# Shaping a minibinder against peptide deformylase

Peptide deformylase removes the formyl group from the start of newly made bacterial proteins. The target here comes from Legionellales, and its sequence may cover just one domain.

The site combines short stretches of helix and strand with several loops, including a histidine-rich one and the C-terminal tail. The binder is a 68-residue miniprotein with five strands and a helix.

Target sequence: MSNYDILQIGNPILRKISTPIQTHEFGTEELKKLSDLLFKILIEHKGVGLASPQIGINKRAIVFGMKQHPIHKHLPSIPYTVLFNPSYTPISDTIIENYEGCFSVGELRGKVPRFKSICYRGYDFEGNFVEREVSDLHARVVQHEYDHLEGILFIDKIQNFASLGFKDELLKSGELLQRPKE

Starting binder: MEKLSENVYRIKFKDGSEYDLRIEKVKDKNGKERYYVELSFGFFIIQLREEPYTPEELEEVLRELEEL

The predicted pose of the binder on its target:
């Protein structure tokens, strides 16, 4: 287990606004260490996304990604990315509602509306600009991780609380894996 | 593969990861058997594709998923 525990809901750090990375911090060994730490923890927990406040570091940094296995062409990929000072804008007003969960909220899941497509921006640890237009899962993950930097958890954005439940109960009922209705 | 409910299954892989699947059988416009597949990994739902799978395509997907 890493030296950093993932903070759970109730910890006040999860509700703070994260502090931006300053220009002079880019390219430093300290920022590279943060970048590497976020990536390491994501991989160790087999996650798709993580925000630095979740490990007690109140900085505007997120990590996300999902490996496409060379044989499994049906699984979408998300390039592994550590992104500093992220922001995003919607490409359209289309909203898709689907289930989310979070390392910091145990086994609870709930339906969260997100923009289907966004353009996100930010910087790598060296200060190189990153900009991508993405849709669906990739877009959802970035919006989810961005919210952590604003002190927002996915449970704050559930519109219908009847969708809130433990993963295994939602699987038993068949609700968790229902195709989204458009 | 472990059945969790009517159309829902869990697959454990050699690396310790788990996927949960919903496999819903339907008929296409010609009356042929097809399958919708939804996949849960981590905290998010993955739609593998919009079109339903043929039985042969489903068998391939399941084989590929089990090799993880």
């Amino acid at each position: 287990m890493s030296n950093y525990d993932i903070l759970q809901i109730g910890n006040p750090i999860l509700r703070k606004i994260s502090t931006p990375i300053q220009t002079h911090e880019f390219g430093t060994e300290e920022l590279k260490k943060l970048s590497d730490l976020l990536f390491k923890i994501l991989i160790e927990h087999k996650g798709v996304g993580l925000a630095s406040p979740q490990i007690g570091i109140n900085k505007r940094a997120i990590v996300f990604g999902m490996k496409q296995h060379p044989i499994h062409k049906h699984l979408p990929s998300i390039p592994y990315t550590v992104l500093f000072n992220p922001s995003y804008t919607p490409i359209s007003d289309t909203i898709i509602e689907n289930y989310e969960g979070c390392f910091s909220v145990g086994e609870l899941r709930g339906k969260v509306p997100r923009f289907k497509s966004i353009c996100y921006r930010g910087y790598d640890f060296e200060g190189n600009f990153v900009e991508r237009e993405v849709s669906d899962l990739h877009a959802r993950v970035v919006q989810h991780e961005y919210d952590h930097l604003e002190g927002i958890l996915f449970i704050d954005k559930i519109q219908n609380f009847a969708s809130l439940g433990f993963k295994d109960e939602l699987l038993k009922s068949g609700e968790l894996l229902q195709r989204p209705k458009e | 593969m472990e059945k969790l409910s009517e159309n829902v299954y869990r697959i454990k892989f050699k690396d310790g990861s788990e996927y949960d699947l919903r496999i819903e059988k339907v008929k296409d416009k010609n009356g042929k058997e097809r399958y919708y597949v939804e996949l849960s990994f981590g905290f998010f739902i993955i739609q593998l594709r919009e079109e339903p799978y043929t039985p042969e395509e489903l068998e391939e997907v399941l084989r590929e998923l089990e090799e993880l």

All structures and outcomes here are computed, and none has been checked by experiment. Each variant is built on and compared with the baseline, the best design so far. Substitutions are always in the binder.

## E38F and F41V

On the binder's fourth strand, Glu38 lies against target Leu177 and forms a salt bridge with Arg179, while Phe41 rests on target Val48. With both replaced, predicted binding is much stronger, and this variant becomes the baseline.

Phe38 covers Leu177, Arg179 and Pro180 of the target's tail, and binder Glu24 takes over the salt bridge. Val41 meets target Met66, and the backbone of binder Ile45 gains a hydrogen bond to target Asn98. The tail may suit an aromatic face, though either substitution could be responsible.

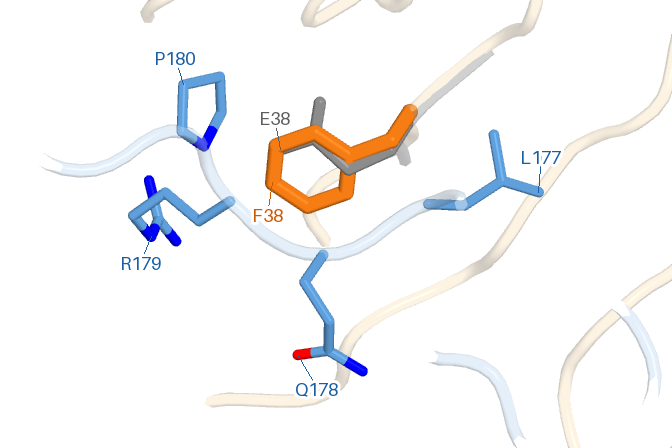
E38F beside target Leu177, Arg179 and Pro180, with the old side chain gray, the new one orange and target residues blue. Dashes in these pictures mark polar contacts in a single prediction; the discussion ignores those that don't recur across predictions.

## I45H and R49G

Ile45, on the fifth strand, nestles against target Leu176 and Leu177; the loop residue Arg49 has no consistent partner. Changing the pair is expected to hurt.

His45 keeps those neighbors and adds target Tyr99, but binder Phe38 loses Pro180. A polar ring may be a poor match for the leucines, or glycine may loosen the loop.

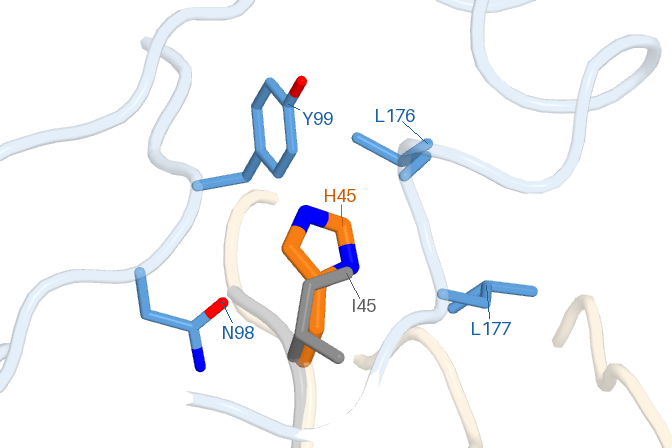
I45H with target Asn98, Tyr99, Leu176 and Leu177.

## S17A, Y36M, L39K and L48K

Binder Ser17 grazes target Lys46, and Tyr36 leans on Arg179. Leu39 and Leu48 both contact His72 in the target's histidine-rich loop, with Leu48 also reaching Ile71. The set is predicted to be highly damaging.

No reliable bound structure emerges. Putting lysines where leucines packed is a plausible cause, but the substitutions cannot be separated.

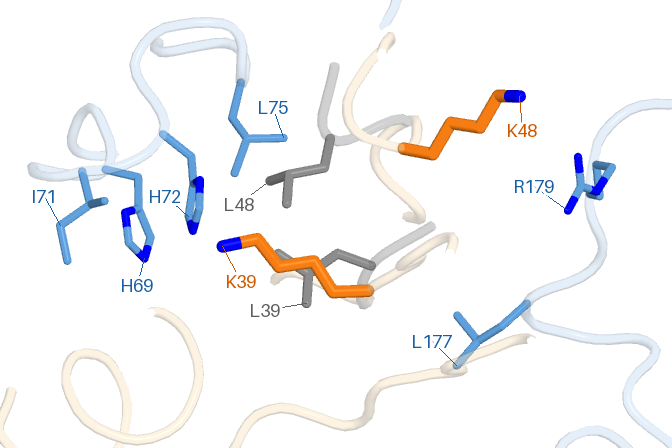
L48K and L39K near target Ile71, His72, Leu75 and Leu177.

## S5E, F44M and I45W

Binder Ser5 touches target Lys172, and Ile45 sits by the tail leucines. Phe44 fills a pocket lined by target Val48, Glu100, Leu137, Arg140, Val141 and His144. Predicted binding is far weaker for this variant.

Its placement is uncertain. Methionine may fill the pocket less well than a flat ring, and tryptophan may be too bulky at 45.

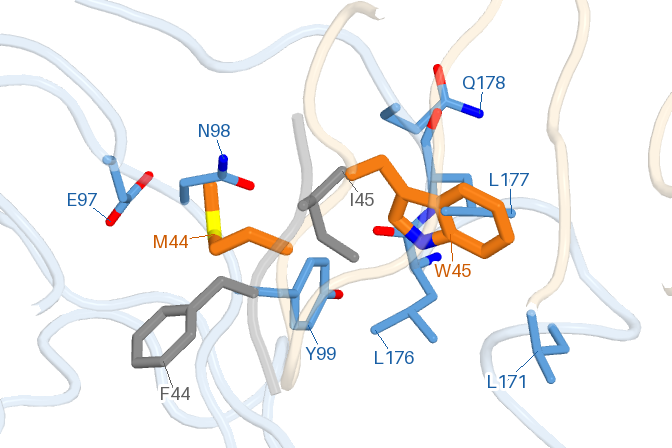
F44M and I45W laid onto the baseline's pose, near target Asn98, Tyr99, Leu176 and Leu177.

## L4I, S17D and I45V

Binder Leu4 and Ser17 only brush target Leu171 and Lys46, respectively, while Ile45 contacts Leu176 and Leu177. These substitutions are predicted to be advantageous, and all three enter the baseline.

Asp17 forms a salt bridge with Lys46, and binder Ser5 gains a hydrogen bond to the backbone of target Lys172. Ile4 and Val45 keep their predecessors' contacts. The new charge pair is an attractive explanation, although it is not tested alone.

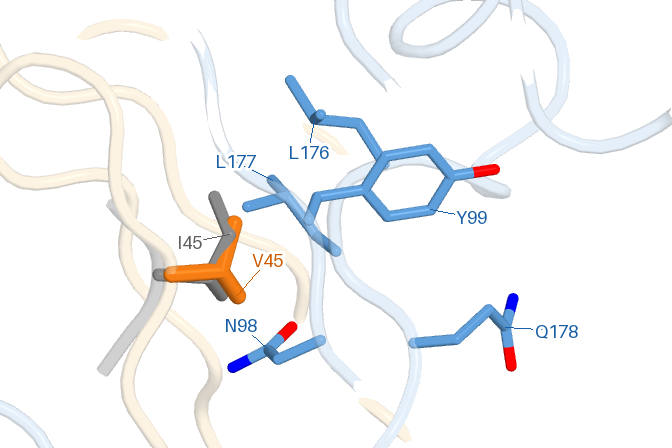
I45V with target Asn98, Leu176 and Leu177.

## V45E and L48F

Binder Val45 lies on the tail leucines, and Leu48 now rests on target His74 and Leu75. Replacing both is expected to hurt badly.

Glu45 keeps the same neighbors, which probably leaves a charge against greasy side chains. Phe48 moves to target Ile71, and the binder's contacts with Pro180 and the Lys172 backbone disappear.

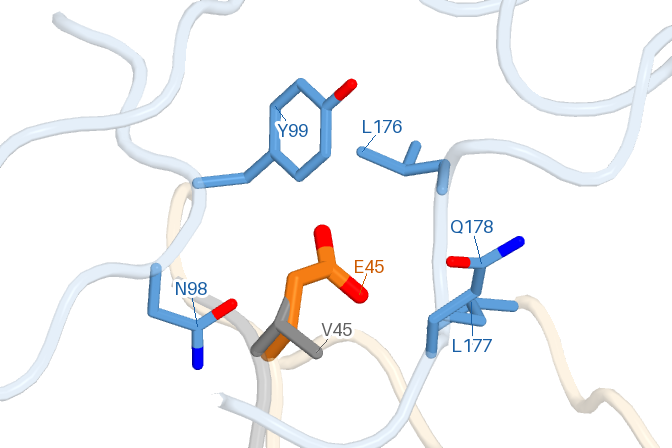
V45E beside target Asn98, Leu176 and Leu177.

## F13L and G16D

Phe13, on the second strand, has no lasting target contact, and Gly16, on the third, skims target Lys46. The pair is predicted to be tolerated, with no clear gain, so the baseline stays.

Leu13 finds no partner, and Asp16 forms no salt bridge. An opposite charge nearby is evidently not enough.

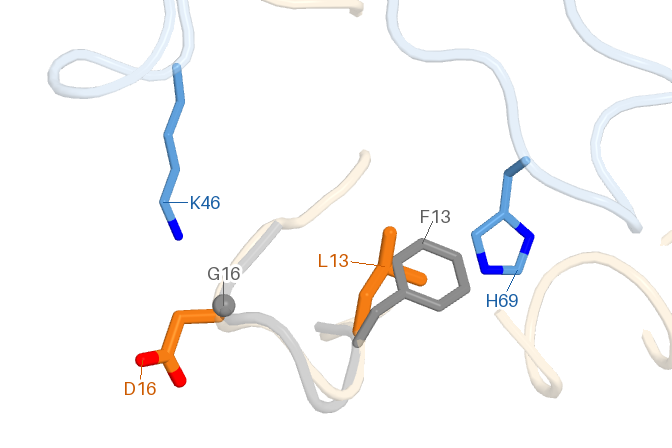
G16D and F13L near target Lys46 and His69.

## L39F, V41S and F43Q

Binder Leu39 is just within reach of target Leu177, and Val41 contacts Met66. The loop residue Phe43 lies across target Gly101, Cys102, Phe103 and Arg109, with a backbone hydrogen bond to Gly101. Predicted binding is weaker after these changes.

Gln43 keeps that bond and adds others to the backbone of target Val48 and Gly49, but of its packing partners only Phe103 remains. Ser41 loses Met66, and Phe39 makes only glancing contacts. The new hydrogen bonds seem not to repay the lost nonpolar packing.

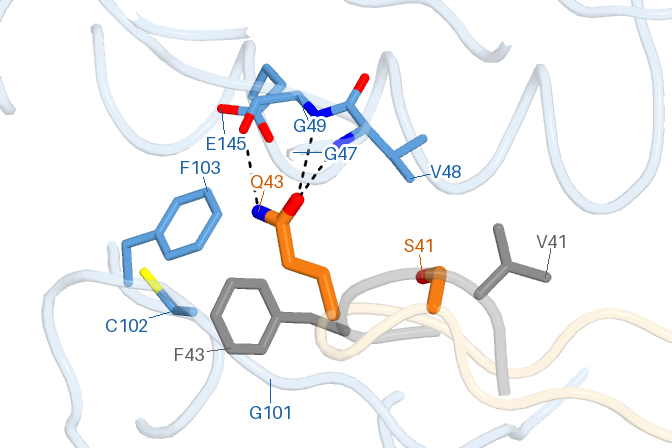
F43Q and V41S with target Val48, Gly49, Gly101 and Phe103.

## E24R, L48Q, L65R and L68V

Binder Glu24 pairs with target Arg179, and Leu48 contacts His74 and Leu75. Leu65 and Leu68, near the binder's C-terminus, have no stable partners. Together the substitutions are predicted to be very damaging.

Arg24 turns a salt bridge into a likely repulsion, while Gln48 holds only Leu75. Binder Asp17 also loses its bridge to target Lys46, suggesting a wider disturbance.

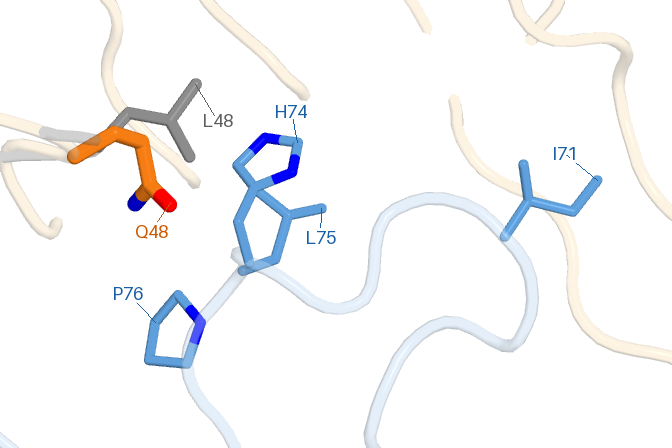
L48Q beside target Ile71, His74 and Leu75.

## E24L, F38Y, L39I and F43I

Binder Glu24 and Phe38 engage the target's tail, Leu39 grazes it, and Phe43 covers the loop around target Cys102. This combination is expected to hurt severely.

There is no dependable pose to inspect. Leucine cannot keep the Arg179 salt bridge, and isoleucine's branching near the backbone may fit poorly at 43, but neither is isolated.

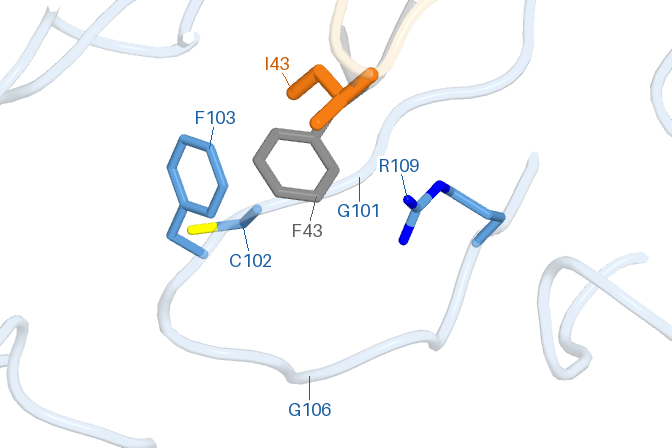
F43I with target Gly101, Cys102, Phe103 and Arg109.

## F43L and E64D

Binder Phe43 again gives up its ring, and Glu64, a helix residue that lightly touches target His74, is shortened. Predicted binding is about the same, and neither change is kept.

Leu43 preserves the Gly101 backbone bond and the packing on Gly101, Cys102 and Phe103, though not Arg109. Asp64 gains a salt bridge with target Lys73 and a hydrogen bond to His74. Leucine appears to be an adequate stand-in, unless Asp64 is masking a cost.

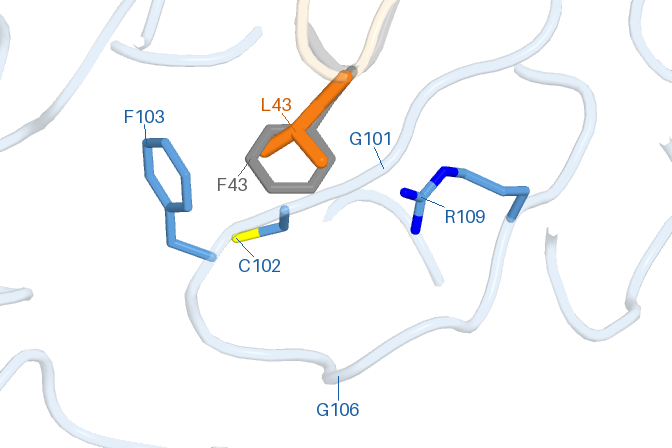
F43L against target Gly101, Cys102, Phe103 and Arg109.

## V8F, F43W, Q47M and L68F

Binder Val8 and Gln47 have faint contacts with the target's tail, Leu68 has no steady contact, and Phe43 sits on the Cys102 loop. Predicted binding is much weaker with all four replaced.

The complex cannot be modelled with confidence. Tryptophan may overfill the space at 43, though phenylalanine at 8 could also disrupt the binder's own packing.

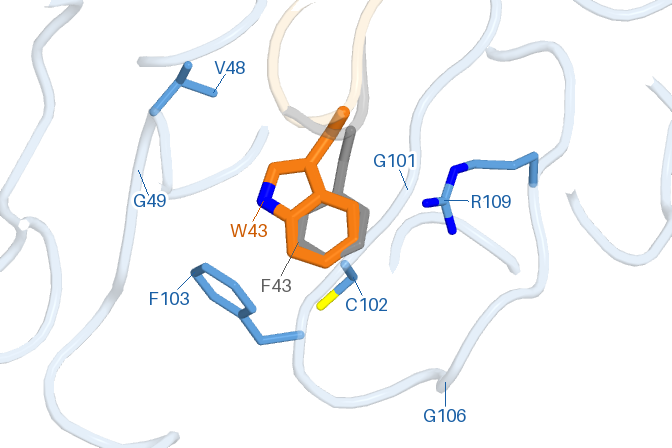
F43W near target Val48, Gly101, Cys102, Phe103 and Arg109.

## F13L, G16D, D17L and F38W

The earlier substitutions at 13 and 16 return, joined by changes to Asp17, the partner of target Lys46, and Phe38, which spans target Leu177 through Pro180. The variant is predicted to be damaging.

Leu17 touches Lys46 but cannot pair with its charge, and Trp38 keeps most tail contacts while losing Gln178. Since F13L and G16D were neutral together, suspicion falls on the lost salt bridge, the larger ring, or both.

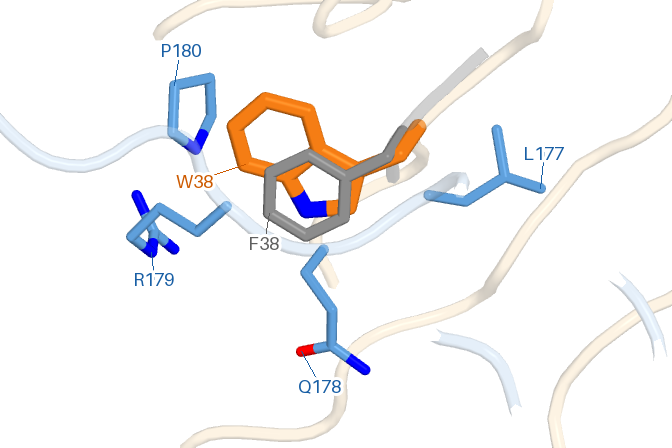
F38W over target Leu177, Gln178, Arg179 and Pro180.

## F44Y and L68F

Binder Phe44 occupies the pocket by target Val141 and His144, while Leu68 remains unpartnered. The pair is predicted to be tolerated, leaving the baseline unchanged.

Tyr44 retains most of the packing and hydrogen-bonds to His144, and Phe68 reaches target His69 and Ile71. These additions bring no clear benefit, perhaps because burying a hydroxyl costs about what its bond returns.

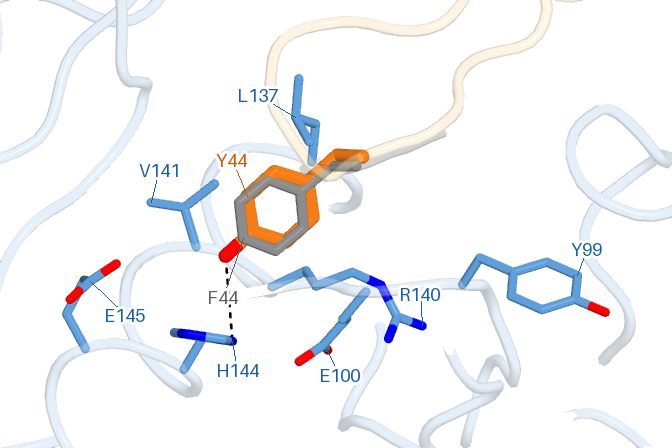
F44Y among target Glu100, Leu137, Arg140, Val141 and His144.

## L21Q and L48V

Leu21, on the third strand, scarcely reaches target Leu177, and binder Leu48 lies on target His74 and Leu75. The substitutions are expected to hurt.

The valine shifts to target His72 and makes a backbone hydrogen bond to His74, but loses Leu75. Gln21 stays at the margin. Valine may be too short here, or glutamine may unsettle the binder's sheet.

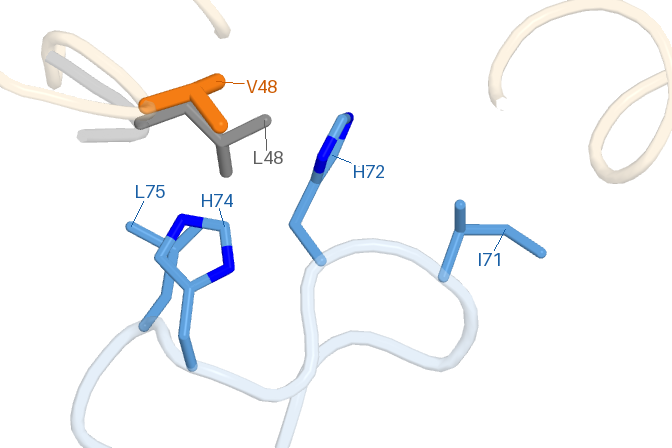
L48V with target Ile71, His72, His74 and Leu75.

## S5G, L39I, I46A and V61I

Binder Ser5 hydrogen-bonds to the backbone of target Lys172, and Ile46 contacts Leu137. Leu39 and the helix residue Val61 only graze target Leu177 and His74, respectively. Predicted binding is stronger, and this becomes the baseline.

Ile39, Ala46 and Ile61 settle against target Ile71, Leu75 and His74, in that order, and binder Phe13 and Tyr19 gain contacts on the same loop. Gly5 gives up the serine's bond, but neighboring Glu6 bonds backbone to backbone with Lys172. A closer fit to the histidine-rich loop seems to outweigh losing the links from binder Asp20 to target Lys167 and from Val45 to target Asn98. L39I also appeared in a much weaker variant, so its effect depends on context or is outweighed there.

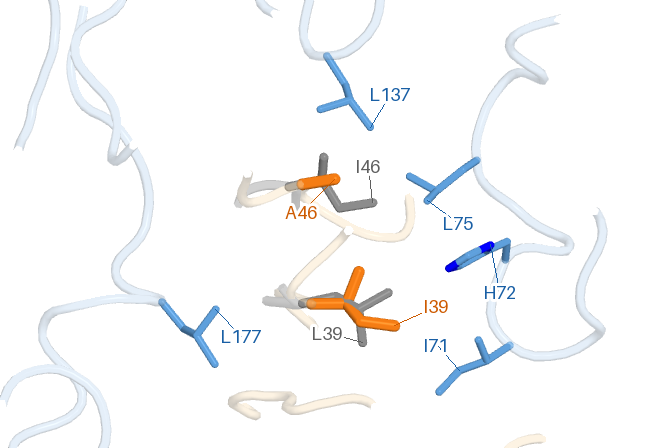
L39I and I46A near target Ile71, His72, Leu75 and Leu137.

## L21N, E33D and S40G

Binder Leu21 skims target Ile71 and Leu177, Ser40 brushes Leu177, and Glu33 has no regular partner. This set is predicted to be damaging.

The new residues add no contacts. Binder Val45 regains its bond to target Asn98, but Tyr19 and Ile39 lose target Ile71, and Asp17 loses His69. Asparagine and glycine are poor strand formers, so the sheet may hold its shape less well.

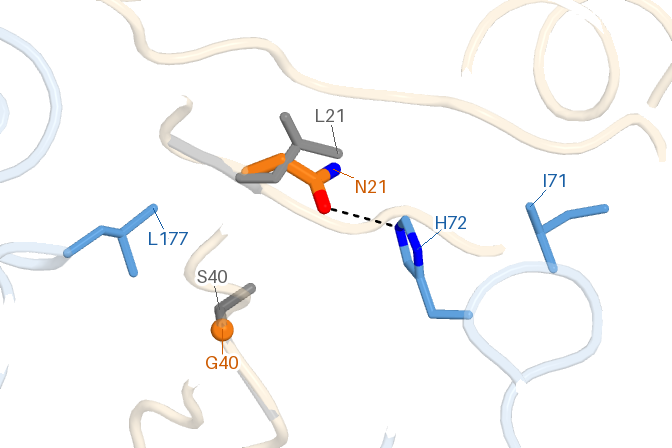
L21N and S40G near target Ile71, His72 and Leu177.

## L21N and S40G

The same two lightly contacting strand residues change, this time with Glu33 intact. Once more, predicted binding is weaker.

The same contacts with target His69 and Ile71 vanish, so E33D is not needed for the loss. Together with the L21Q variant, this hints that Leu21 supports the interface from within the binder.

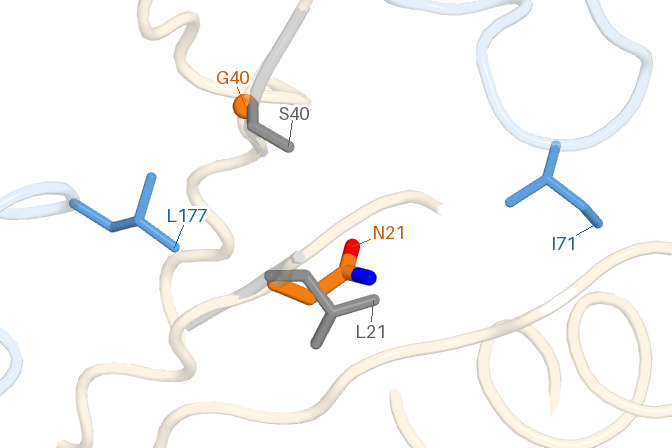
L21N and S40G with target Ile71 and Leu177.

## The final design

The best design carries L4I, S5G, S17D, E38F, L39I, F41V, I45V, I46A and V61I. Its interface is confidently modelled, and its predicted binding is much stronger than the starting binder's.

Final binder: MEKIGENVYRIKFKDGDEYDLRIEKVKDKNGKERYYVFISVGFFVAQLREEPYTPEELEEILRELEEL

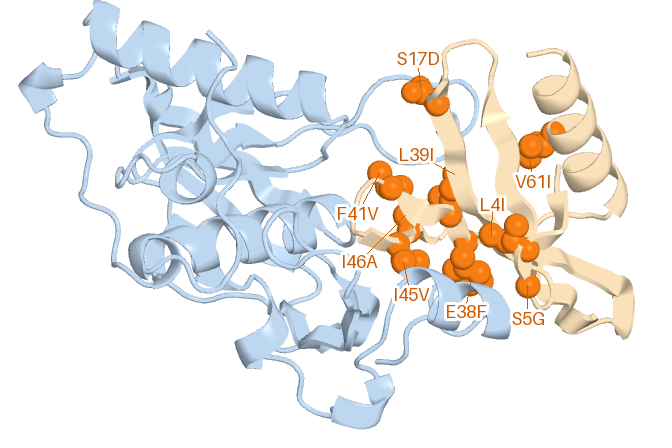
The final complex, with the target pale blue, the binder pale orange and side chains that differ from the start as orange spheres.

## What this target wants

Most substitutions came in groups, so these preferences are inferences. The predictions favor a nonpolar center: phenylalanine or tyrosine at binder position 44 for the pocket by target His144, and phenylalanine or leucine at 43 for the Cys102 loop. Against the target's tail, they favor phenylalanine at 38 and valine or isoleucine at 45.

Along the histidine-rich loop, the favored set is isoleucine at 39 and 61, alanine at 46 and leucine at 48, with valine at 41 by target Met66. At the rim, acids at binder positions 17 and 24 pair with target Lys46 and Arg179.

The predictions argue against removing those acids, adding charge at 39, 45 or 48, or placing tryptophan at 38, 43 or 45. They also favor leaving Leu21 and Ser40 in place, since even strand residues that hardly meet the target may position the ones that do.